Target, a DUF3791 domain-containing protein from the FCB group (possibly a single domain of it): MNEQQQNRVTYIIYCINAFAERYKLSAKQAFAYLQRFKGLVFLDECYEAEHQLSLSDAVDDLSVICKRNGGGLG

Starting design, an 87-residue minibinder: MIKKMKKMLTDAELILGYAEMMFDKGIPLDKNWLNVLFSAAKDLLKLIEKVDSEEAKQIKKEVEEVQERGKEIQKKLKEKGMFYESN

In silico complex, binder last:
Amino acid sequence: MNEQQQNRVTYIIYCINAFAERYKLSAKQAFAYLQRFKGLVFLDECYEAEHQLSLSDAVDDLSVICKRNGGGLG
Amino acid sequence: MIKKMKKMLTDAELILGYAEMMFDKGIPLDKNWLNVLFSAAKDLLKLIEKVDSEEAKQIKKEVEEVQERGKEIQKKLKEKGMFYESN
């Protein structure tokens, strides 16, 4: 398995789980919220920049992006 | 052990859901994304074999559903040429 490909998958999953922890959501709830308010697309589009940040910083970015797109968290 | 297996199932479900979202939005996916899913599902099934309980049997059914959905989305991605290889 290519380590670069493993890292991308692992990173996105870590971000979803960290977001869930920040807002006391289940992982499924966090996924649905991030999907609805364009957080998951943001992670995909900006992966190269985001994966160099701490998970806390990435969750901050997700909070901002989702709120700008109509989300109530953050 | 069951808590660990439930966590592994949840992560596999997230990987699959992300791939399904990418397909629905028409965004090409790394062809190895689903290979990660199938590898994770295989690892989970190996752990399930070590546990003889009704909870493990339920998790097994859920993992098998994830594998089936993964195969379906993989077929759809191939048909539309939506795989991209990253190295």

The site was a helical, largely hydrophobic surface that included target Val9, Ile12, Ile13, Ile16, Phe31, Leu40 and Val41, with polar groups from target Arg8, Asn17, Lys28, Gln35 and Asp44. The starting binder met it with Asp11, Leu14, Ile15, Tyr18, Met21, Met22 and Lys25 on helix 1, Asp30 in a loop, and Asn32, Trp33 and Val36 on helix 2.

All structures and binding effects described here were predicted by computation, not measured. Each variant was made from the incumbent, the best design up to that point. Residues belong to the binder unless marked as the target's.

## Variant 1: Lys25→Glu

The swap Lys25→Glu on helix 1 was far superior by the score and became the incumbent. Lys25 had rested against target Val41, whereas Glu25 held no steady contact. The gains appeared nearby: Tyr18 hydrogen-bonded to the backbone of target Leu40, and Ile27 settled onto target Val41. Reversing the charge may have suited this region, which includes target Lys38.

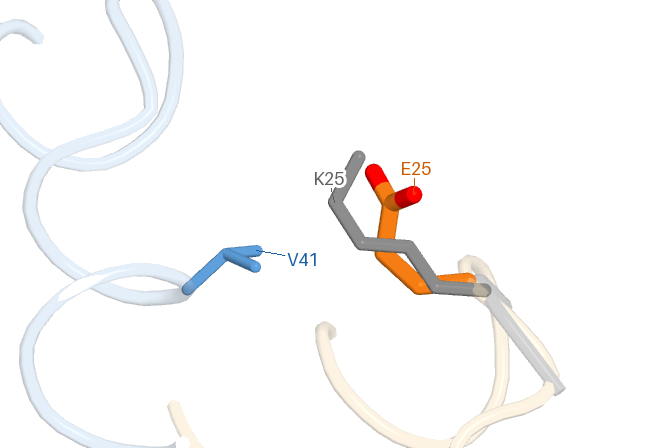
Lys25→Glu beside target Val41, with the old side chain in gray, the new one in orange and target residues in blue. These views use one predicted model apiece and draw its polar contacts as dashes; the discussion ignores those that don't recur across predictions.

## Variant 2: Glu13→Met and Met22→Leu

Pairing Glu13→Met with Met22→Leu on helix 1 gave a design inferior by the score. Met13 gave up the salt bridge from Glu13 to target Lys28, while Leu22 lay against target Asp44 as Met22 had. Target Val41 gained Met21 and Glu25 as partners but lost Ile27. The missing charge pair was a plausible cost, though neither swap was tested alone.

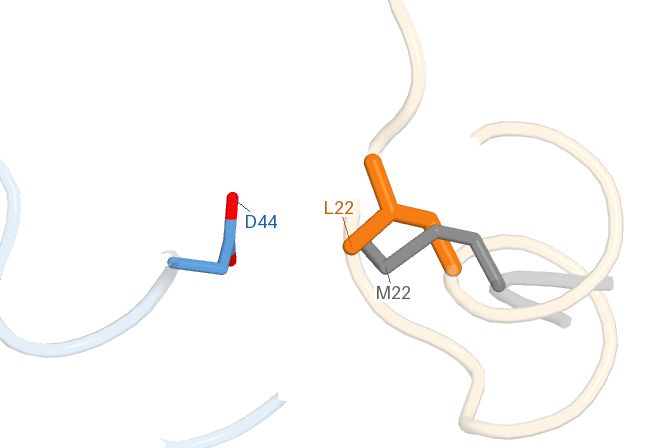
Met22→Leu next to target Asp44.

## Variant 3: Trp33→Phe and Ser86→Asn

With Trp33→Phe on helix 2 and Ser86→Asn near the C-terminus, the design was far inferior by the score. Trp33 had spanned target Val9 and Ile12, but the smaller ring reached only the valine. Asn86 lost a faint contact with target Gln5, and Met22 and Ile27 left target Asp44 and Val41, respectively. Reduced hydrophobic coverage probably contributed.

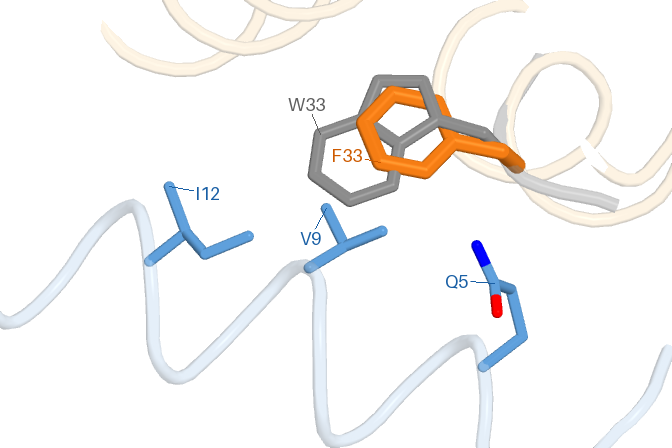
Trp33→Phe with target Gln5, Val9 and Ile12.

## Variant 4: Met21→Val and Glu85→Asn

Met21→Val on helix 1 and Glu85→Asn in the terminal loop were together superior by the score, and both were carried forward. Val21 kept target Gln35 and Leu40 and added target Phe31. Met22 gained target Leu40 and Val41, and Glu25 also reached that valine, although Tyr18 lost its backbone hydrogen bond. The compact side chain may have let helix 1 sit more snugly. Position 85 had no steady contact in either form, but its share could not be separated.

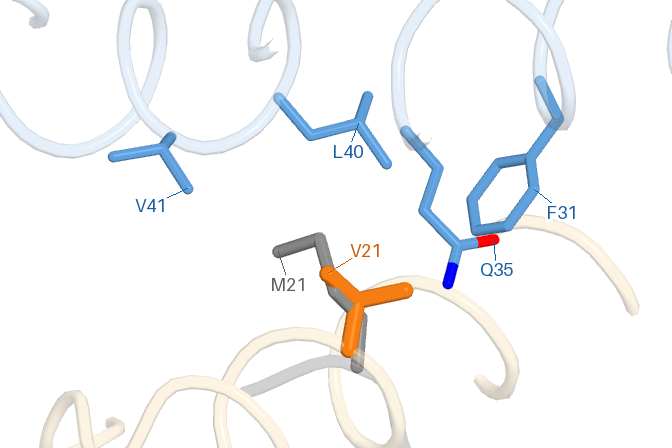
Met21→Val among target Phe31, Gln35, Leu40 and Val41.

## Variant 5: Tyr18→Thr

By the score, Tyr18→Thr on helix 1 was far inferior to the incumbent. The tyrosine had packed against target Ile12 and Leu40, while threonine only grazed these and the surrounding hydrophobic residues. Met22 and Glu25 also came away from target Val41. A short side chain apparently could not fill the space the ring had occupied.

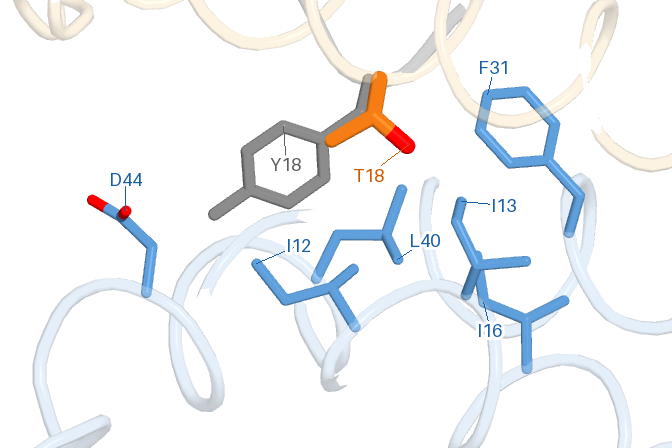
Tyr18→Thr with target Ile12, Ile13, Ile16, Phe31, Leu40 and Asp44.

## Variant 6: Leu14→Ser and Val36→Thr

Combining Leu14→Ser on helix 1 with Val36→Thr on helix 2 proved far inferior by the score. Leu14 had covered target Ile13, Ile16 and Phe31, and Val36 had met target Gln6 and Val9. The variant could not be placed reliably on the target, so its contacts were unknown. Putting two hydroxyl groups on a hydrophobic face probably made that face less favorable to bury.

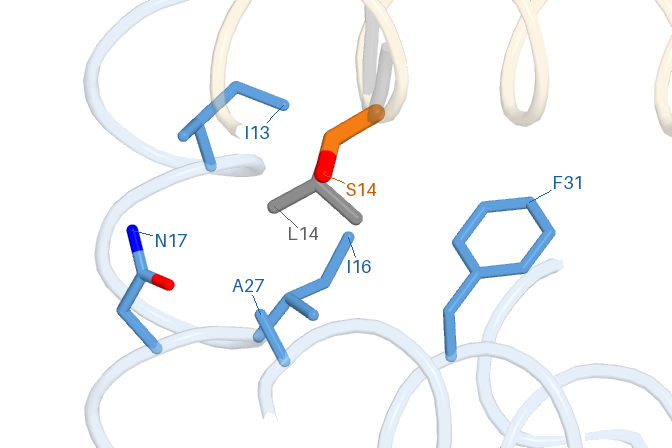
Leu14→Ser, overlaid on the earlier design's pose, with target Ile13, Ile16, Asn17, Ala27 and Phe31.

## Variant 7: Val21→Tyr and Glu25→Ser

The helix 1 swaps Val21→Tyr and Glu25→Ser left the design far inferior by the score. Tyr21 kept target Gln35 and Leu40 but traded target Phe31 for Val41. In the incumbent, Glu25 had formed a salt bridge with target Lys38 and touched target Val41; serine did neither. Met22 and Ile27 lost hydrophobic contacts too. Crowding at position 21, the lost charge or both could have been responsible.

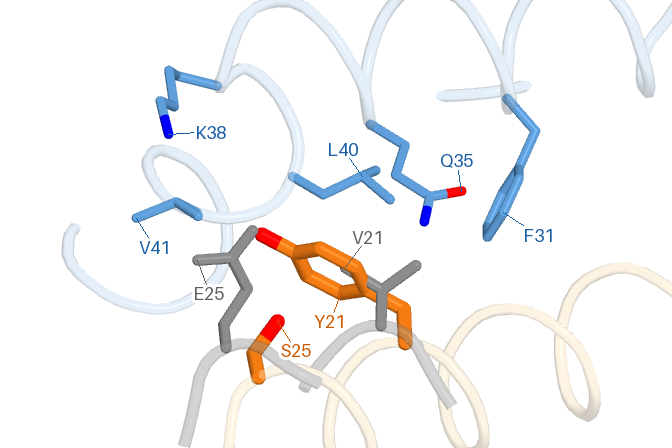
Val21→Tyr and Glu25→Ser with target Phe31, Gln35, Lys38, Leu40 and Val41.

## Variant 8: Glu13→Asp

Glu13→Asp, which shortened an acidic side chain on helix 1, was inferior by the score. Glu13 had no lasting target contact in this incumbent, and neither did Asp13. The only contact change was a new hydrogen bond from Tyr18 to target Asp44, so the contacts did not explain the decline.

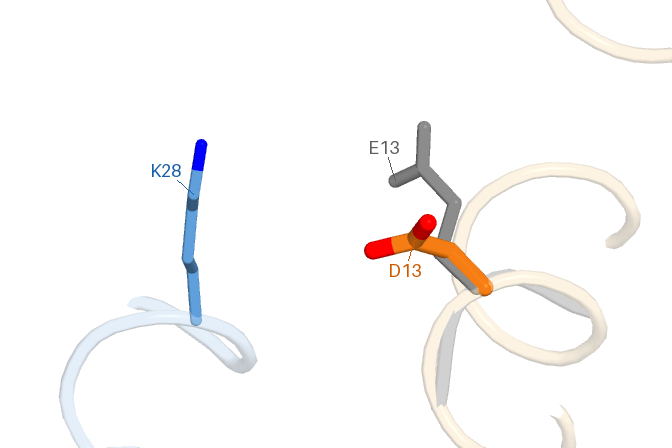
Glu13→Asp near target Lys28.

## Variant 9: Glu13→Gln and Tyr84→Glu

A variant carrying Glu13→Gln on helix 1 and Tyr84→Glu in the terminal loop was far inferior by the score. Gln13 just brushed target Lys28, and Glu84 lost the tyrosine's marginal contact with target Arg8. Such small differences offered little explanation for so large a drop.

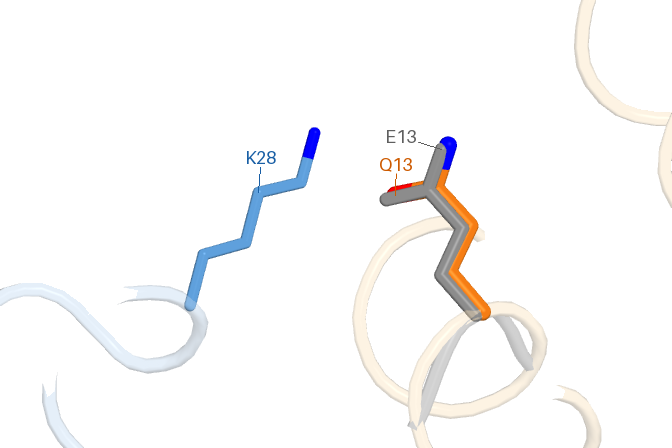
Glu13→Gln near target Lys28.

## Variant 10: Leu14→Ile

Leu14→Ile on helix 1 came out inferior by the score. Isoleucine retained target Ile16 and Phe31 but lost target Ile13. Asp11 also lost its hydrogen bond to target Asn17, and Met22 left target Leu40, though Tyr18 bonded to target Asp44 and Asn32 reached target Asn2. Since the two side chains are the same size, branching closer to the backbone seemed a poorer fit.

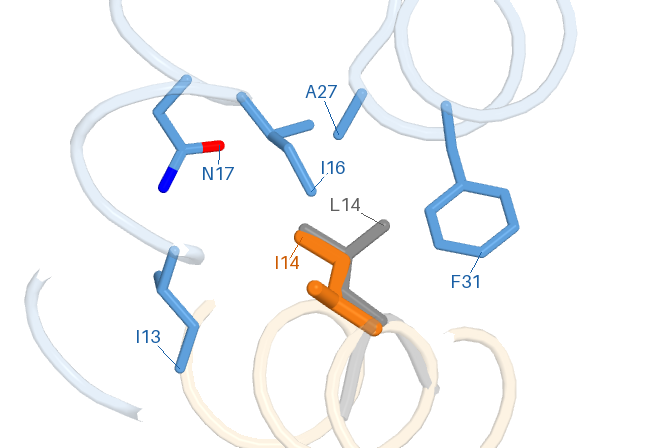
Leu14→Ile among target Ile13, Ile16, Asn17, Ala27 and Phe31.

## Variant 11: Tyr18→Val

The score placed Tyr18→Val on helix 1 as far inferior. Where tyrosine had pressed against target Ile12 and Leu40, valine only skimmed target Ile12, Ile16 and Phe31. Val21 and Met22 both lost target Leu40, and Met22 lost target Val41 as well. Valine fared like the similarly sized threonine, suggesting that lack of reach mattered more than polarity.

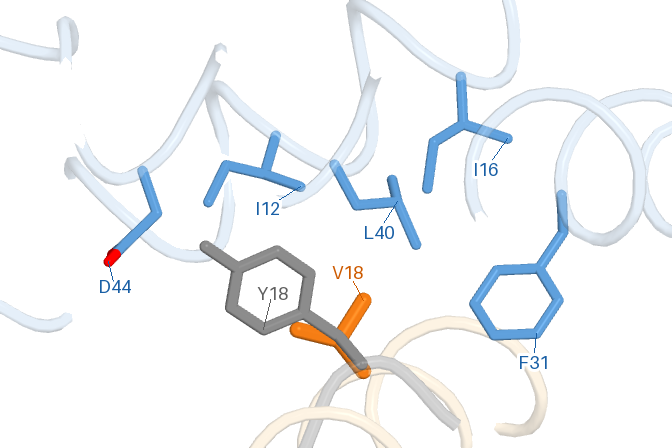
Tyr18→Val with target Ile12, Ile16, Phe31, Leu40 and Asp44.

## Variant 12: Ile27→Tyr and Ser39→Trp

Ile27→Tyr in the loop after helix 1, together with Ser39→Trp on helix 2, was inferior by the score. Tyr27 kept target Val41 and added packing and a hydrogen bond with target Glu45. Trp39 reached target Met1, where serine had lacked a partner, and Tyr18 bonded to target Asp44. These gains left the result unexplained, and showed that extra contacts need not improve a design.

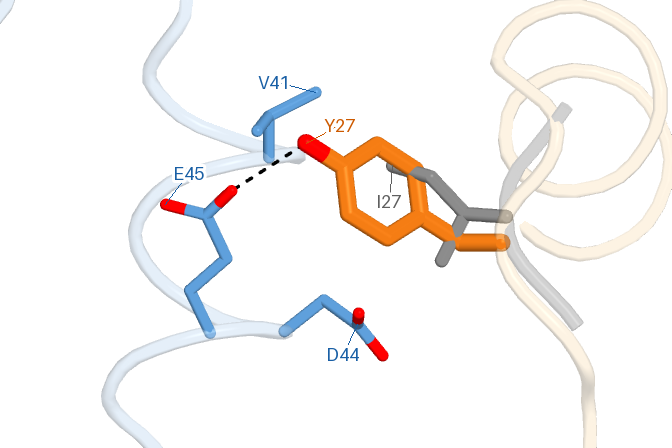
Ile27→Tyr beside target Val41, Asp44 and Glu45.

## Variant 13: Asn32→Ser and Asn35→Leu

On helix 2, Asn32→Ser and Asn35→Leu produced a design far inferior by the score. Ser32 lost the asparagine's contact with target Gln5, and position 35 had no steady partner before or after. Met22 also slipped off target Leu40. Serine may have been too short and leucine left exposed, but the pair could not distinguish these costs.

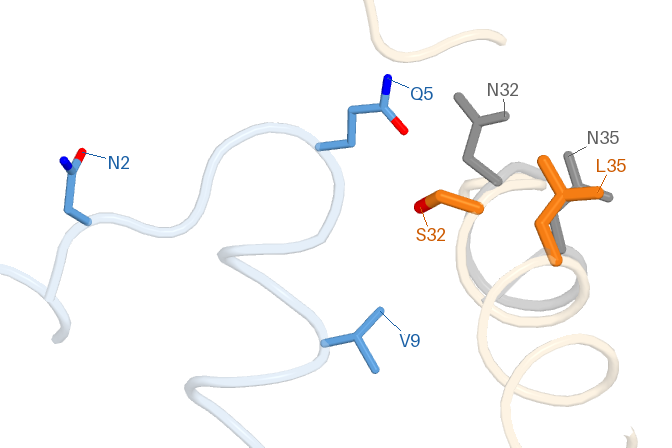
Asn32→Ser and Asn35→Leu with target Asn2, Gln5 and Val9.

## Variant 14: Gly17→Phe and Glu25→Arg

Gly17→Phe plus Glu25→Arg, both on helix 1, was far inferior by the score. Phe17 leaned on target Phe31, which glycine had scarcely reached. Arg25 kept target Val41 but replaced the salt bridge to target Lys38 with a hydrogen bond to the backbone of target Gln35. Leu14, Val21 and Met22 lost target Ile16, Leu40 and Val41, respectively. The new ring may have propped the helix away, and the positive charge may have been unwelcome near target Lys38.

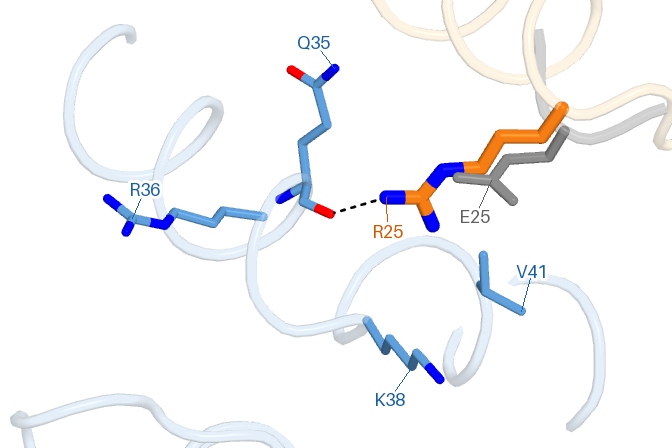
Glu25→Arg with target Gln35, Arg36, Lys38 and Val41.

## Variant 15: Ile15→Met and Glu79→Lys

With Ile15→Met on helix 1 and Glu79→Lys on helix 3, the design was superior by the score and replaced the incumbent. Met15 covered target Val9 and Ile13 just as isoleucine had, position 79 had no steady contact in either form, and Val36 lost target Gln6. Flexible methionine might have fitted the same surface more easily, but the contacts gave no clear reason, and neither swap could be credited alone.

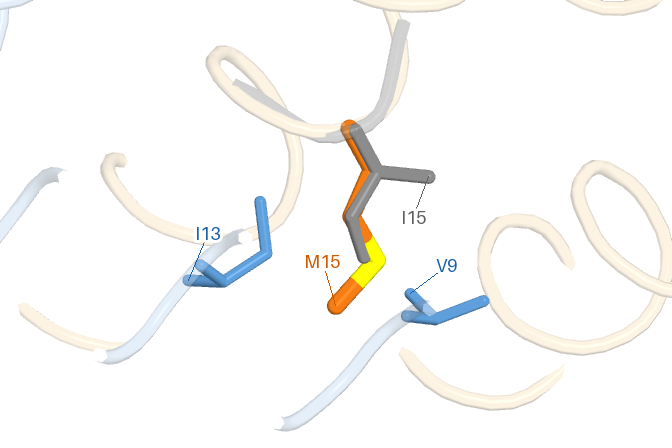
Ile15→Met against target Val9 and Ile13.

## Variant 16: Asp11→Asn and Trp33→Phe

Asp11→Asn on helix 1 and Trp33→Phe on helix 2 were jointly far inferior by the score. Asn11 preserved both the packing against target Ile13 and the hydrogen bond to target Asn17, which gained another from Lys7. The visible loss was at position 33, where tryptophan had covered target Arg8, Val9 and Ile12 and phenylalanine held only the valine.

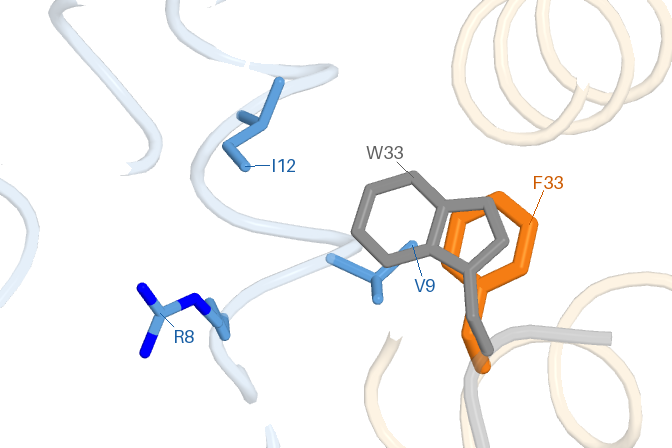
Trp33→Phe with target Arg8, Val9 and Ile12.

## Variant 17: Met22→Phe and Trp33→Phe

Introducing Met22→Phe on helix 1 alongside Trp33→Phe on helix 2 made the design far inferior by the score. Phe22 stayed on target Asp44 but lost target Leu40, and Phe33 again kept only target Val9. Val21 also left target Leu40, and Glu25 left target Val41. A rigid ring at position 22 may have disturbed its neighbors' fit.

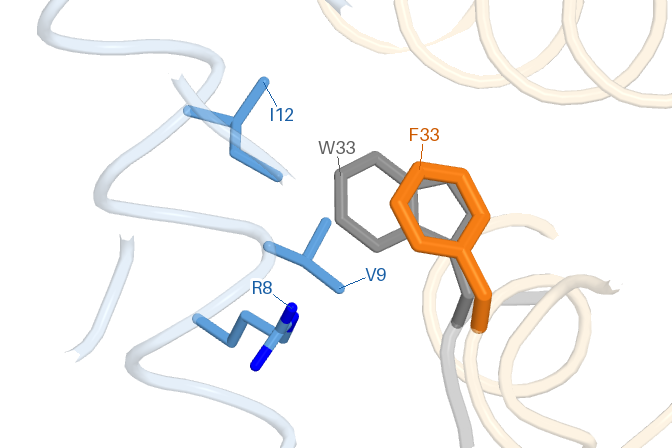
Trp33→Phe facing target Arg8, Val9 and Ile12.

## Variant 18: Trp33→Phe

On its own, Trp33→Phe on helix 2 was inferior by the score. Phenylalanine kept target Val9 and lost target Arg8 and Ile12, suggesting that the larger indole ring was needed to span all three. The decline was milder than in variants 16 and 17, made from the same incumbent, so Asp11→Asn and Met22→Phe had probably each added a cost, at least alongside Phe33.

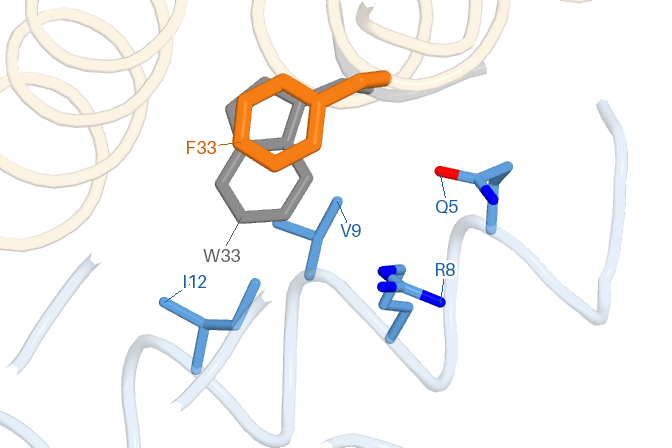
Trp33→Phe with target Gln5, Arg8, Val9 and Ile12.

## The final design

Variant 15 was the best design overall. It carried Ile15→Met, Met21→Val, Lys25→Glu, Glu79→Lys and Glu85→Asn, was far superior to the start by the score, and had a confidently predicted interface.

Final sequence: MIKKMKKMLTDAELMLGYAEVMFDEGIPLDKNWLNVLFSAAKDLLKLIEKVDSEEAKQIKKEVEEVQERGKEIQKKLKKKGMFYNSN

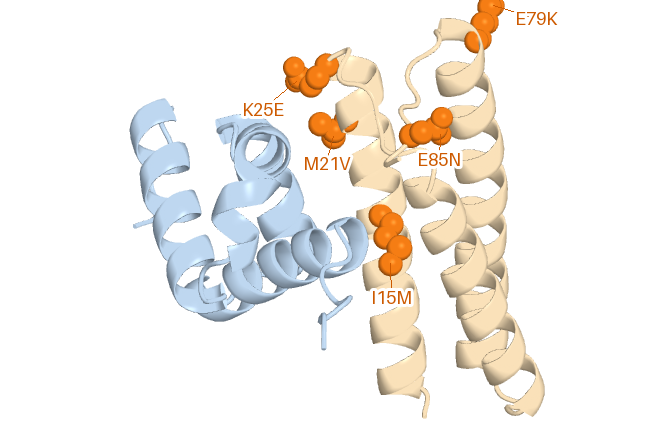
The final complex, with the target in pale blue, the binder in pale orange and side chains that differ from the start as orange spheres.

## What the target wanted

The predictions favored a hydrophobic face with well-fitted side chains. Leu14 covered target Ile13, Ile16, Ala27 and Phe31. Tyr18 supplied a large ring against target Ile12 and Leu40 and a hydrogen bond to target Asp44, and Trp33 spanned target Arg8, Val9 and Ile12. Around them sat compact Val21, flexible Met15 and Met22, and aliphatic Ile27 and Val36, though these positions were tested only in paired swaps. Among polar residues, the predictions preferred glutamate to lysine at position 25, near target Lys38, and the best design retained Glu13 and the hydrogen bond from Asp11 to target Asn17.

The predictions argued against short side chains at position 18, a smaller ring at 33, isoleucine at 14 and aspartate at 13. With less certainty, they also disfavored polar residues at 14 and 36, and new aromatic bulk at 17, 21, 22, 27 or 39, even where it added contacts.